# Designing a nanobody against a DUF5339 protein

The target is a DUF5339 domain-containing protein from Morganellaceae, and the sequence used may represent one domain of it. The site is mostly helical, combining hydrophobic side chains with polar and charged ones.

Target sequence: MKRLLLAFCLTPVLAMAENAPLNISELANDYCEITGQTLSEAYSTNKTNSELTQATIAKLKSENVDLKQLETLESDLRQNLATAIDAIRSNKSNFANEADFQKSLNDSISACKLQTELLLNKS

Starting nanobody: QVQLAESGGGLVQPGGSLRLSCSASGGEFNFPLMGWYRQAPGKQRELVASIPSGFMQRTNYADSVKGRFTISRDNVEKRVYLEMNNLKPEDTAVYYCNAYKDGTHYWGQGTQVTVSS

Backbone model:
């Protein structure tokens, strides 16, 4: 499937919490920074997709980033990371240098945070 | 500075289809996130769908439109599209194109979609 099937993974949870989601910004930051670091390593290292993906899942767990709160299936995340890693490696020539890549990655991380907050902040 | 313009709105019967288009001009087309929002009379503007660029490729949809709407993006033509199928009266709203970069949102003027029998 070339189209992102992620749309179905992003269905919101009718949270039992009646308070404002105090950790939405922190959750979005942690998720997007951790997955973003994976993509940075895809560019700068020779680690395999499996190594990078497994380390990312382990890091998310160790930092208490709950994928259920992000309405993200672990299987979908693994697939999306693998696809993104392959895209970075296949398209290295699209970047003049590592600084150029990092600027694009930072833009993507910023968008990840906004998108994640928008999905979780359904008002 | 970039300018966004929506087109493709109109009147359609329930169950019908429309395709919205958003064109970008007057600047670089390097937005990491673009999307469609809508606002019905007396309601707050709400996200309908968003589409990132680059290698973090995830499209997102409001629950009320999943399975019926499809967002897509053409970076060569500098356009974003919203394919709307199986339209319902509750989809009636002004639809806005949005682009996001560096904490700034850029908005179009909006296009009216009316679903009525």
């Amino acid at each position: 499937m070339k189209r992102l099937l992620l749309a179905f993974c992003l269905t919101p949870v009718l949270a039992m919490a009646e308070n404002a989601p105090l950790n939405i910004s922190e959750l979005a930051n942690d998720y997007c920074e951790i997955t973003g670091q994976t993509l940075s390593e895809a560019y700068s290292t020779n680690k395999t997709n499996s190594e990078l993906t497994q380390a990312t899942i382990a890091k998310l767990k160790s930092e208490n980033v709950d994928l259920k709160q992000l309405e993200t299936l672990e299987s979908d995340l693994r697939q999306n990371l693998a696809t993104a890693i392959d895209a970075i490696r296949s398209n290295k020539s699209n970047f003049a240098n590592e600084a150029d890549f990092q600027k694009s990655l930072n833009d993507s991380i910023s968008a990840c945070k906004l998108q994640t907050e928008l999905l979780l902040n359904k008002s | 500075q970039v300018q966004l313009a929506e087109s493709g709105g109109g009147l359609v019967q329930p169950g019908g289809s429309l395709r919205l288009s958003c064109s970008a001009s007057g600047g670089e087309f390097n937005f990491p996130l673009m999307g469609w929002y809508r606002q019905a009379p007396g309601k707050q503007r709400e996200l309908v769908a968003s589409i990132p660029s680059g290698f973090m490729q995830r499209t997102n949809y409001a629950d009320s439109v999943k399975g019926r709407f499809t967002i897509s993006r053409d970076n060569v033509e500098k356009r974003v599209y919203l394919e709307m199928n199986n339209l319902k009266p509750e989809d009636t709203a002004v639809y806005y194109c949005n682009a996001y970069k560096d904490g700034t949102h850029y908005w179009g003027q909006g296009t009216q979609v009316t679903v009525s029998s």

Numbering runs sequentially along each chain and follows no antibody scheme. All structures and binding outcomes here are computer predictions, not measurements. Each mutant is compared with its parent, the best design up to that point. Mutations are always in the nanobody, and target residues are identified as such.

## CDR2 beside target Gln115

Q: Ser50, in CDR2, hydrogen-bonds to target Gln115. What does Ser50Lys do?

A: Predicted affinity is much lower. The mutant has no reliable binding pose, so its contacts are unknown. A long, charged side chain may not fit where serine does.

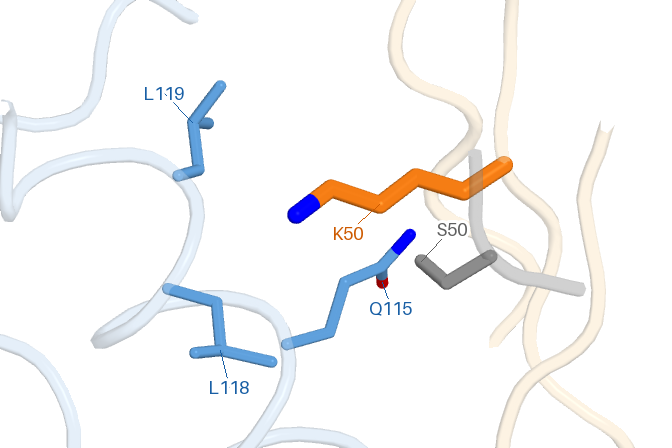
Ser50Lys near target Gln115, Leu118 and Leu119, with the old side chain gray, the new one orange and target residues blue. The close-ups each come from a single predicted structure, whose polar contacts are dashed; the text goes by what most predictions agree on, which may be fewer bonds.

Q: Ser50Tyr moves the hydroxyl that bonds to target Gln115 onto an aromatic ring. How does it fare?

A: Predicted affinity decreases, and the pose is again uncertain. Keeping a hydroxyl is apparently not enough when the side chain is so much bulkier.

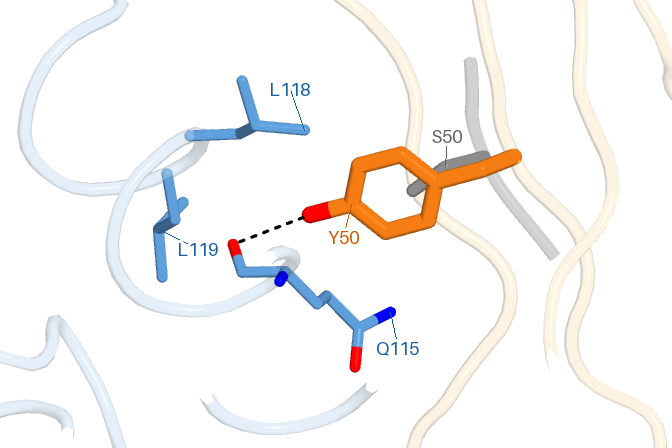
Ser50Tyr beside target Gln115, Leu118 and Leu119.

## CDR1 and CDR3 along the target helix

Q: Asp102, in CDR3, lies close to target Asp107, which is also negative. What follows from Asp102Ser?

A: Predicted affinity increases, and this mutant becomes the parent. Ser102 hydrogen-bonds to target Asp107, and the neighboring Lys101 now packs against that aspartate. Trading charge repulsion for a hydrogen bond plausibly helps in this parent.

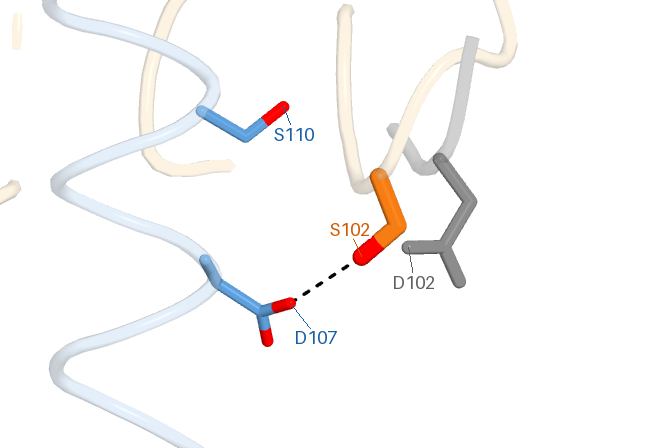
Asp102Ser with target Asp107 and Ser110.

Q: Leu33, in CDR1, rests against target Leu114 and Gln115. What is the effect of Leu33Arg?

A: Predicted affinity falls sharply, and no dependable pose emerges. Arginine probably brings too much length and charge to a closely fitted, partly hydrophobic contact.

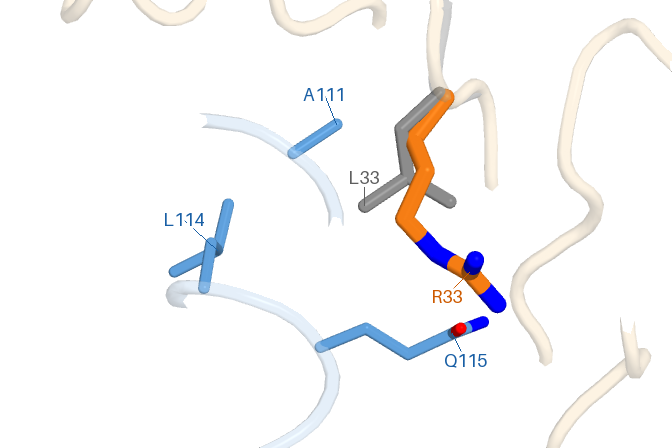
Leu33Arg, overlaid on the parent's pose, with target Ala111, Leu114 and Gln115.

Q: Ser102 hydrogen-bonds to target Asp107. What happens with the positively charged Ser102Arg?

A: Predicted affinity is lower. Arg102 forms a salt bridge with target Asp107 but also approaches the positive target Lys103. Lys101 stops packing on the aspartate, while Met56 gains contact with target Cys32. The repulsion and lost packing may outweigh the new bridge.

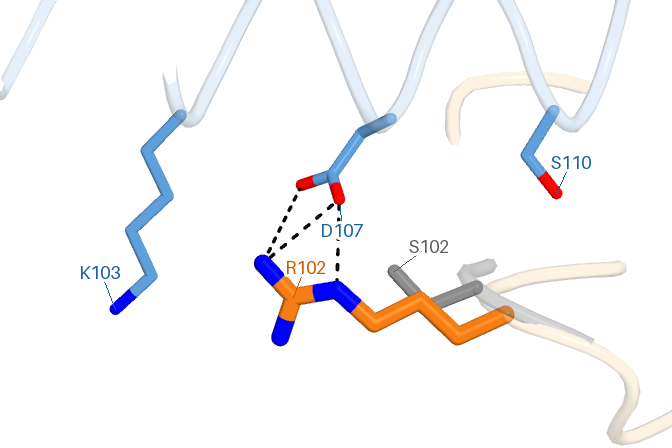
Ser102Arg among target Lys103, Asp107 and Ser110.

Q: Tyr100, in CDR3, hydrogen-bonds to target Ser110 and packs against target Ala111 and Leu114. How does Tyr100Leu compare?

A: Predicted affinity is far lower, with no trustworthy pose. Leucine is hydrophobic but lacks both the broad ring and the hydroxyl, either of which could matter.

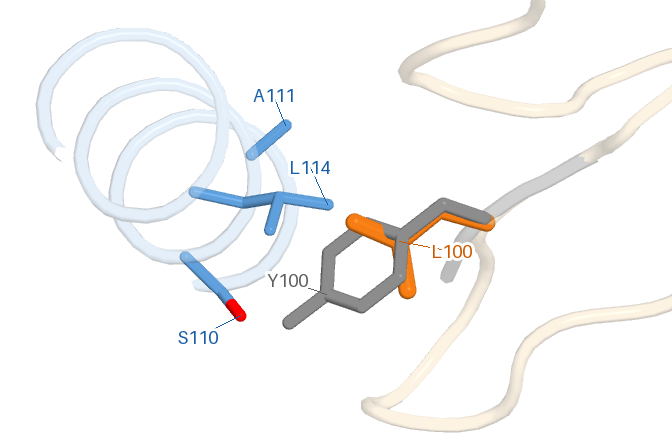
Tyr100Leu, overlaid on the parent's pose, with target Ser110, Ala111 and Leu114.

Q: Leu33Ile swaps the leucine touching target Leu114 and Gln115 for its isomer. What results?

A: Predicted affinity decreases steeply. Ile33 touches target Ala111 and Gln115 but not Leu114. Also lost are Asn60's packing on target Gln115, Tyr100's hydrogen bond to target Ser110 and Lys101's salt bridge with target Asp107. Branching nearer the backbone may unsettle the wider interface, suggesting that shape matters as well as hydrophobicity.

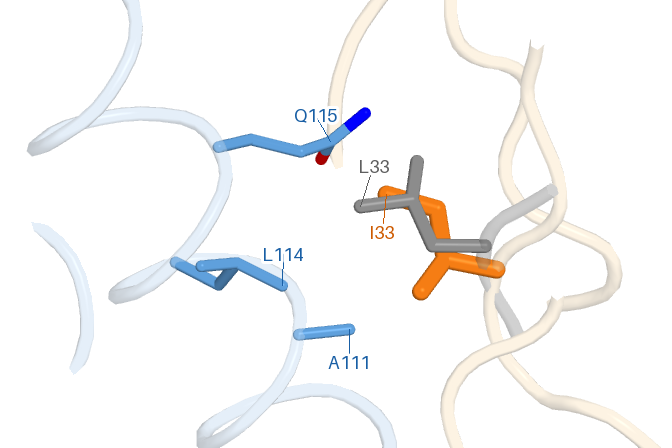
Leu33Ile against target Ala111, Leu114 and Gln115.

Q: Lys101, in CDR3, packs against target Asp107 and forms a salt bridge with it. What does Lys101Tyr bring?

A: A large decrease in predicted affinity follows, and the binder cannot be placed with confidence. A neutral, rigid ring probably suits this acidic neighbor less well than a flexible, positive chain.

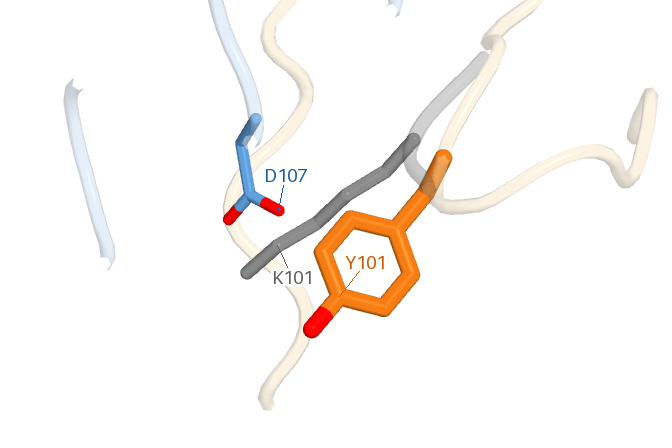
Lys101Tyr next to target Asp107.

Q: Tyr100Arg replaces the tyrosine that contacts target Ser110, Ala111 and Leu114. How does the design respond?

A: Predicted affinity is much lower, and the pose is unresolved. Arginine can donate hydrogen bonds, but it likely cannot reproduce the ring's fit against this uncharged patch.

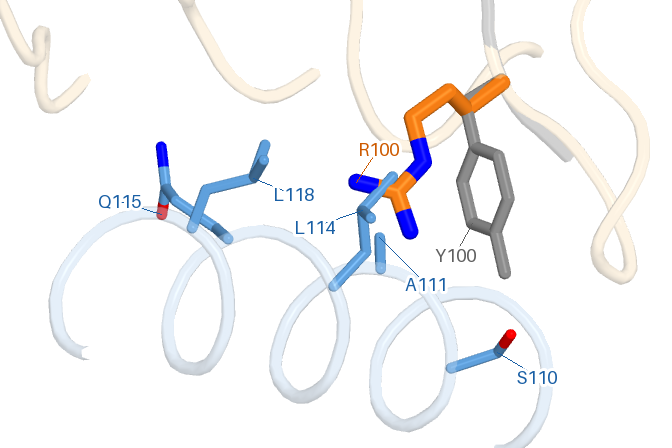
Tyr100Arg, overlaid on the parent's pose, with target Ser110, Ala111, Leu114, Gln115 and Leu118.

## CDR2 and the surrounding contacts

Q: Phe55, in CDR2, packs against target Leu39, Ile88 and Phe101. What comes of Phe55Val?

A: Predicted affinity decreases. Val55 touches target Ala84 instead, Met56 loses target Cys112, and Tyr100 gains packing on target Ser110. In this parent, the rearranged contacts seem not to compensate for those lost, although size alone need not be the cause.

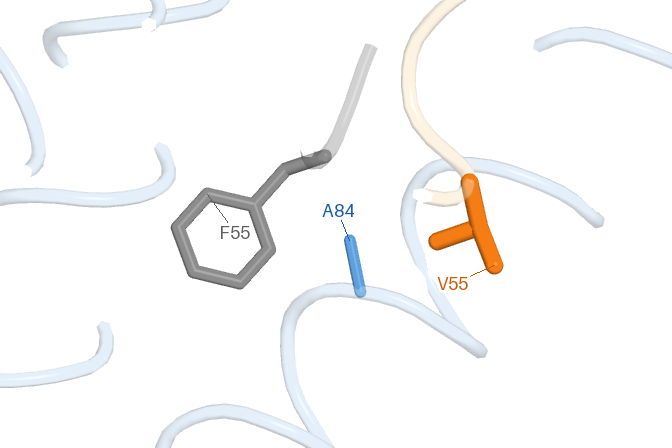
Phe55Val near target Ala84, with the parent overlaid on the mutant's pose.

Q: Gln57, in CDR2, hydrogen-bonds to the backbone of target Ser108 and packs against target Ala111, Cys112 and Gln115. What does Gln57Thr change?

A: Predicted affinity is much higher, so this mutation is carried forward with Asp102Ser. Thr57 retains only the packing on target Cys112 and Gln115, while Ser50 gains a backbone hydrogen bond to that glutamine. Phe55 shifts from target Leu39 and Ile88 to Thr83 and Ala84, and Asn60 loses target Gln115. The shorter side chain may let the loop settle better, but the contacts do not clearly explain so large a gain.

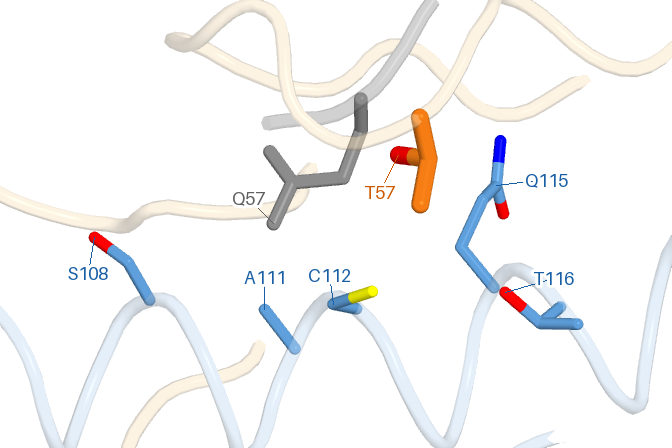
Gln57Thr with target Ser108, Ala111, Cys112, Gln115 and Thr116.

Q: In nearby CDR3, Lys101 still packs against and forms a salt bridge with target Asp107. How does Lys101Arg perform?

A: Predicted affinity is about the same, and the parent keeps lysine. Arg101 packs on the aspartate without a salt bridge. A long, positive side chain may suffice even without that precise pairing.

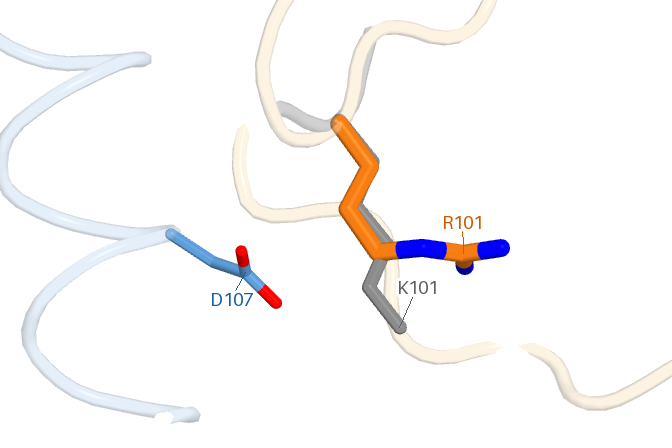
Lys101Arg beside target Asp107.

Q: Arg58, in CDR2, hydrogen-bonds to target Thr72 and the backbones of target Leu70 and Glu71. It also packs on target Leu119 and bonds through its own backbone to target Gln115. What about Arg58Met?

A: Predicted affinity drops greatly. Met58 keeps only the backbone bond to target Gln115. Phe55 trades target Thr83 and Ala84 for Ile88 and Leu105, and Met56 loses a backbone hydrogen bond to target Tyr31. The likely cause is that methionine cannot replace arginine's hydrogen-bond donors.

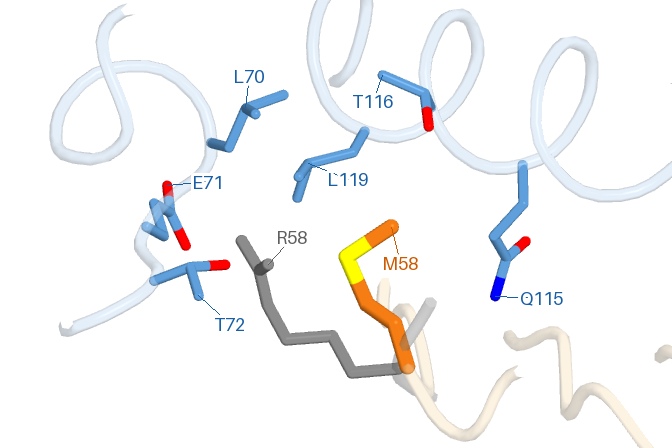
Arg58Met with target Leu70, Glu71, Thr72, Gln115, Thr116 and Leu119.

Q: Ser50 now hydrogen-bonds to target Gln115 through both side chain and backbone. Where does Ser50Met lead?

A: Predicted affinity is lower. Met50 packs on target Gln115 and Leu119 but makes no hydrogen bond. Leu33 loses target Leu114, and framework Leu47 loses target Leu118. Phe55 leaves target Thr83 for Leu39 and Ile88, and Met56 gains target Gly36. As with lysine and tyrosine, extra bulk seems a poor exchange for serine's close polar contact.

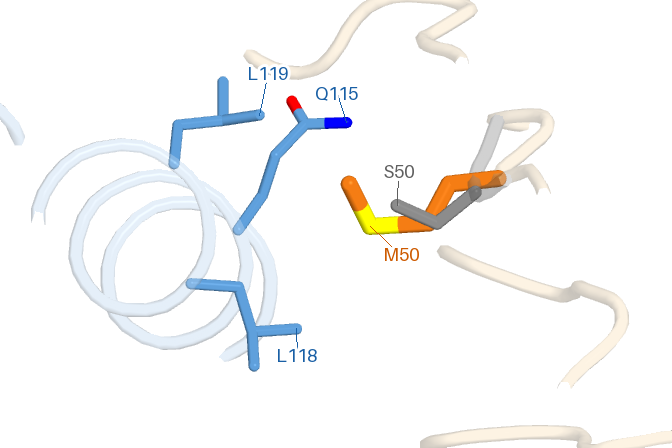
Ser50Met near target Gln115, Leu118 and Leu119.

Q: Pro52, in CDR2, only grazes target Gln115. What is the outcome of Pro52Leu?

A: Predicted affinity increases, and the mutation joins Gln57Thr/Asp102Ser in the new parent. Leu52 packs against target Ala111 and Cys112. Pro32 gains target Ser108, Phe55 moves from target Thr83 and Ala84 to Ile88 and Phe95, and Ser50 loses its backbone bond. Leucine probably fills hydrophobic space that proline leaves empty.

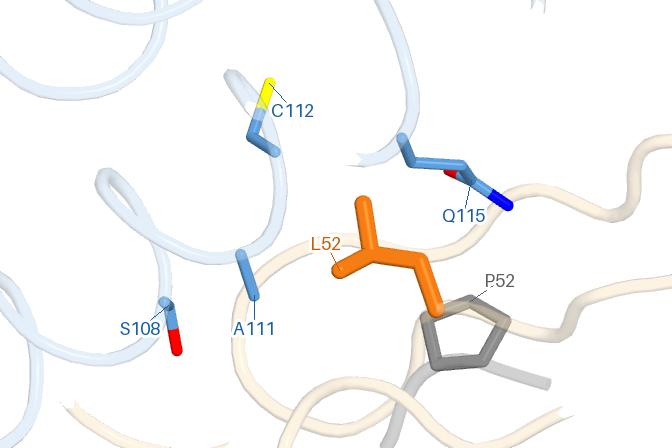
Pro52Leu with target Ser108, Ala111, Cys112 and Gln115.

Q: Phe55 now packs against target Ile88, Phe95, Phe101, Ser104, Leu105 and Ser108. What happens when Phe55Gly removes its side chain?

A: Predicted affinity is essentially unchanged, and phenylalanine stays. Gly55 merely brushes target Leu39, Ala84 and Ser108. Met56 leaves target Cys112 for Asn80 and Leu81, and Thr57 gains a backbone hydrogen bond to target Asn80. Glycine's flexibility may permit a compensating arrangement unavailable to valine, though the two mutants have different parents.

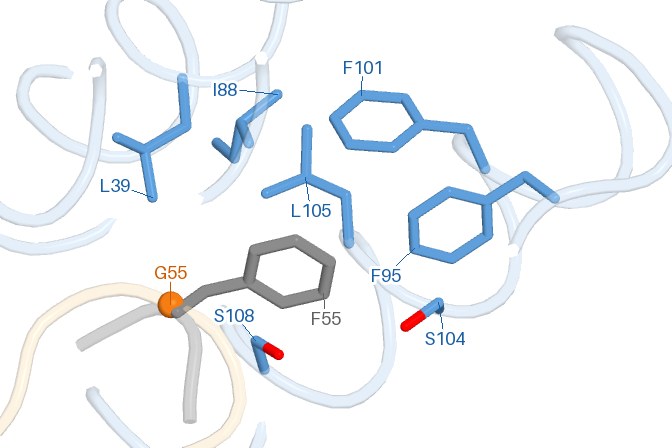
Phe55Gly amid target Leu39, Ile88, Phe95, Phe101, Ser104, Leu105 and Ser108.

Q: With Leu52 and Thr57 nearby, Ser50 still hydrogen-bonds to target Gln115. What does Ser50Lys do in this parent?

A: Once more, predicted affinity is far lower and no reliable pose appears. The remodelled loop seems no better able to accommodate a long, charged residue here.

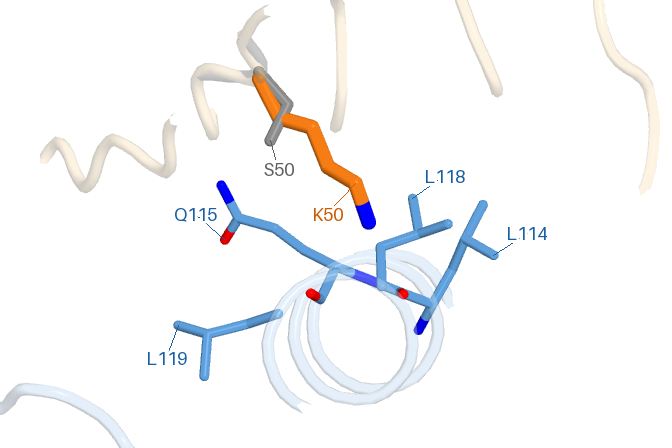
Ser50Lys, overlaid on the parent's pose, with target Leu114, Gln115, Leu118 and Leu119.

## CDR3 beside target Asp107 and Ser110

Q: Ser102 hydrogen-bonds to target Asp107. What is the effect of restoring the starting residue with Ser102Asp?

A: Predicted affinity barely changes, and serine is retained. Asp102 again sits near the like charge of target Asp107. Serine's earlier advantage thus appears to depend on context, perhaps mattering less once CDR2 fits better.

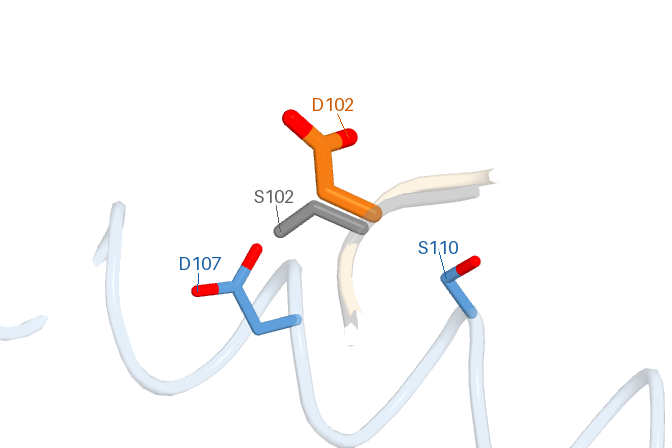
Ser102Asp with target Asp107 and Ser110.

Q: Tyr100 hydrogen-bonds to target Ser110 and packs on target Ala111 and Leu114. How does Tyr100Ile fare?

A: Predicted affinity decreases. Ile100 touches only target Leu114, while Pro32 loses target Ser108 and Lys101 loses its packing on target Asp107. Together with the leucine and arginine mutants, this suggests that the site prefers tyrosine's combination of ring and hydroxyl.

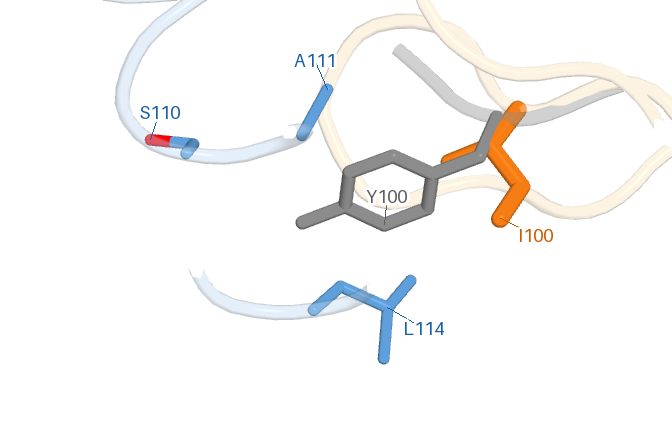
Tyr100Ile beside target Ser110, Ala111 and Leu114.

## The whole interface

The best design overall is Pro52Leu/Gln57Thr/Asp102Ser. Its predicted affinity is much higher than that of the starting nanobody, and its interface is modelled with confidence.

Final nanobody: QVQLAESGGGLVQPGGSLRLSCSASGGEFNFPLMGWYRQAPGKQRELVASILSGFMTRTNYADSVKGRFTISRDNVEKRVYLEMNNLKPEDTAVYYCNAYKSGTHYWGQGTQVTVSS

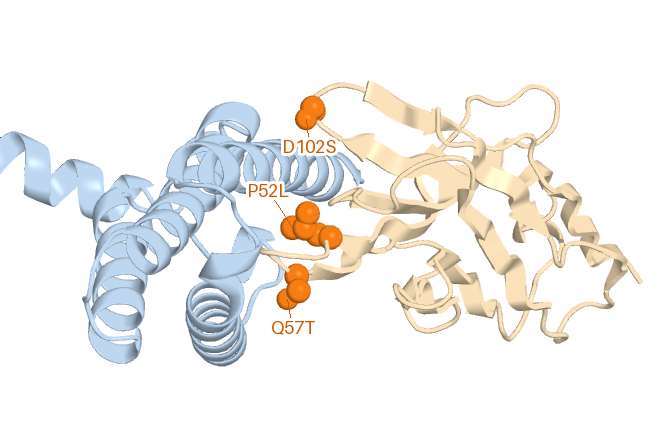
The final complex, with the target pale blue, the nanobody pale orange and side chains that differ from the start shown as orange spheres.

The predictions favor a binder that fits closely along the target helix from Asp107 to Leu119. They favor Leu33 against target Leu114, a small, polar Ser50 at target Gln115, and Tyr100 spanning target Ser110, Ala111 and Leu114. Position 58 appears to need arginine's hydrogen-bonding ability, which in the final model engages target Gln115, Thr116 and the backbone of Cys112.

In CDR2, hydrophobic leucine is preferred at 52 and compact threonine at 57, though the latter's benefit may be indirect. Phe55 and Met56 cover the adjoining hydrophobic surface, but glycine can match Phe55 in the final design. Near target Asp107, the predictions favor lysine or arginine at 101 and, depending on the parent, serine at 102.

The changes they disfavor are larger residues at 50, arginine or isoleucine at 33, valine at 55, methionine at 58, aliphatic or positive replacements for Tyr100, tyrosine at 101, and arginine at 102, where it approaches target Lys103.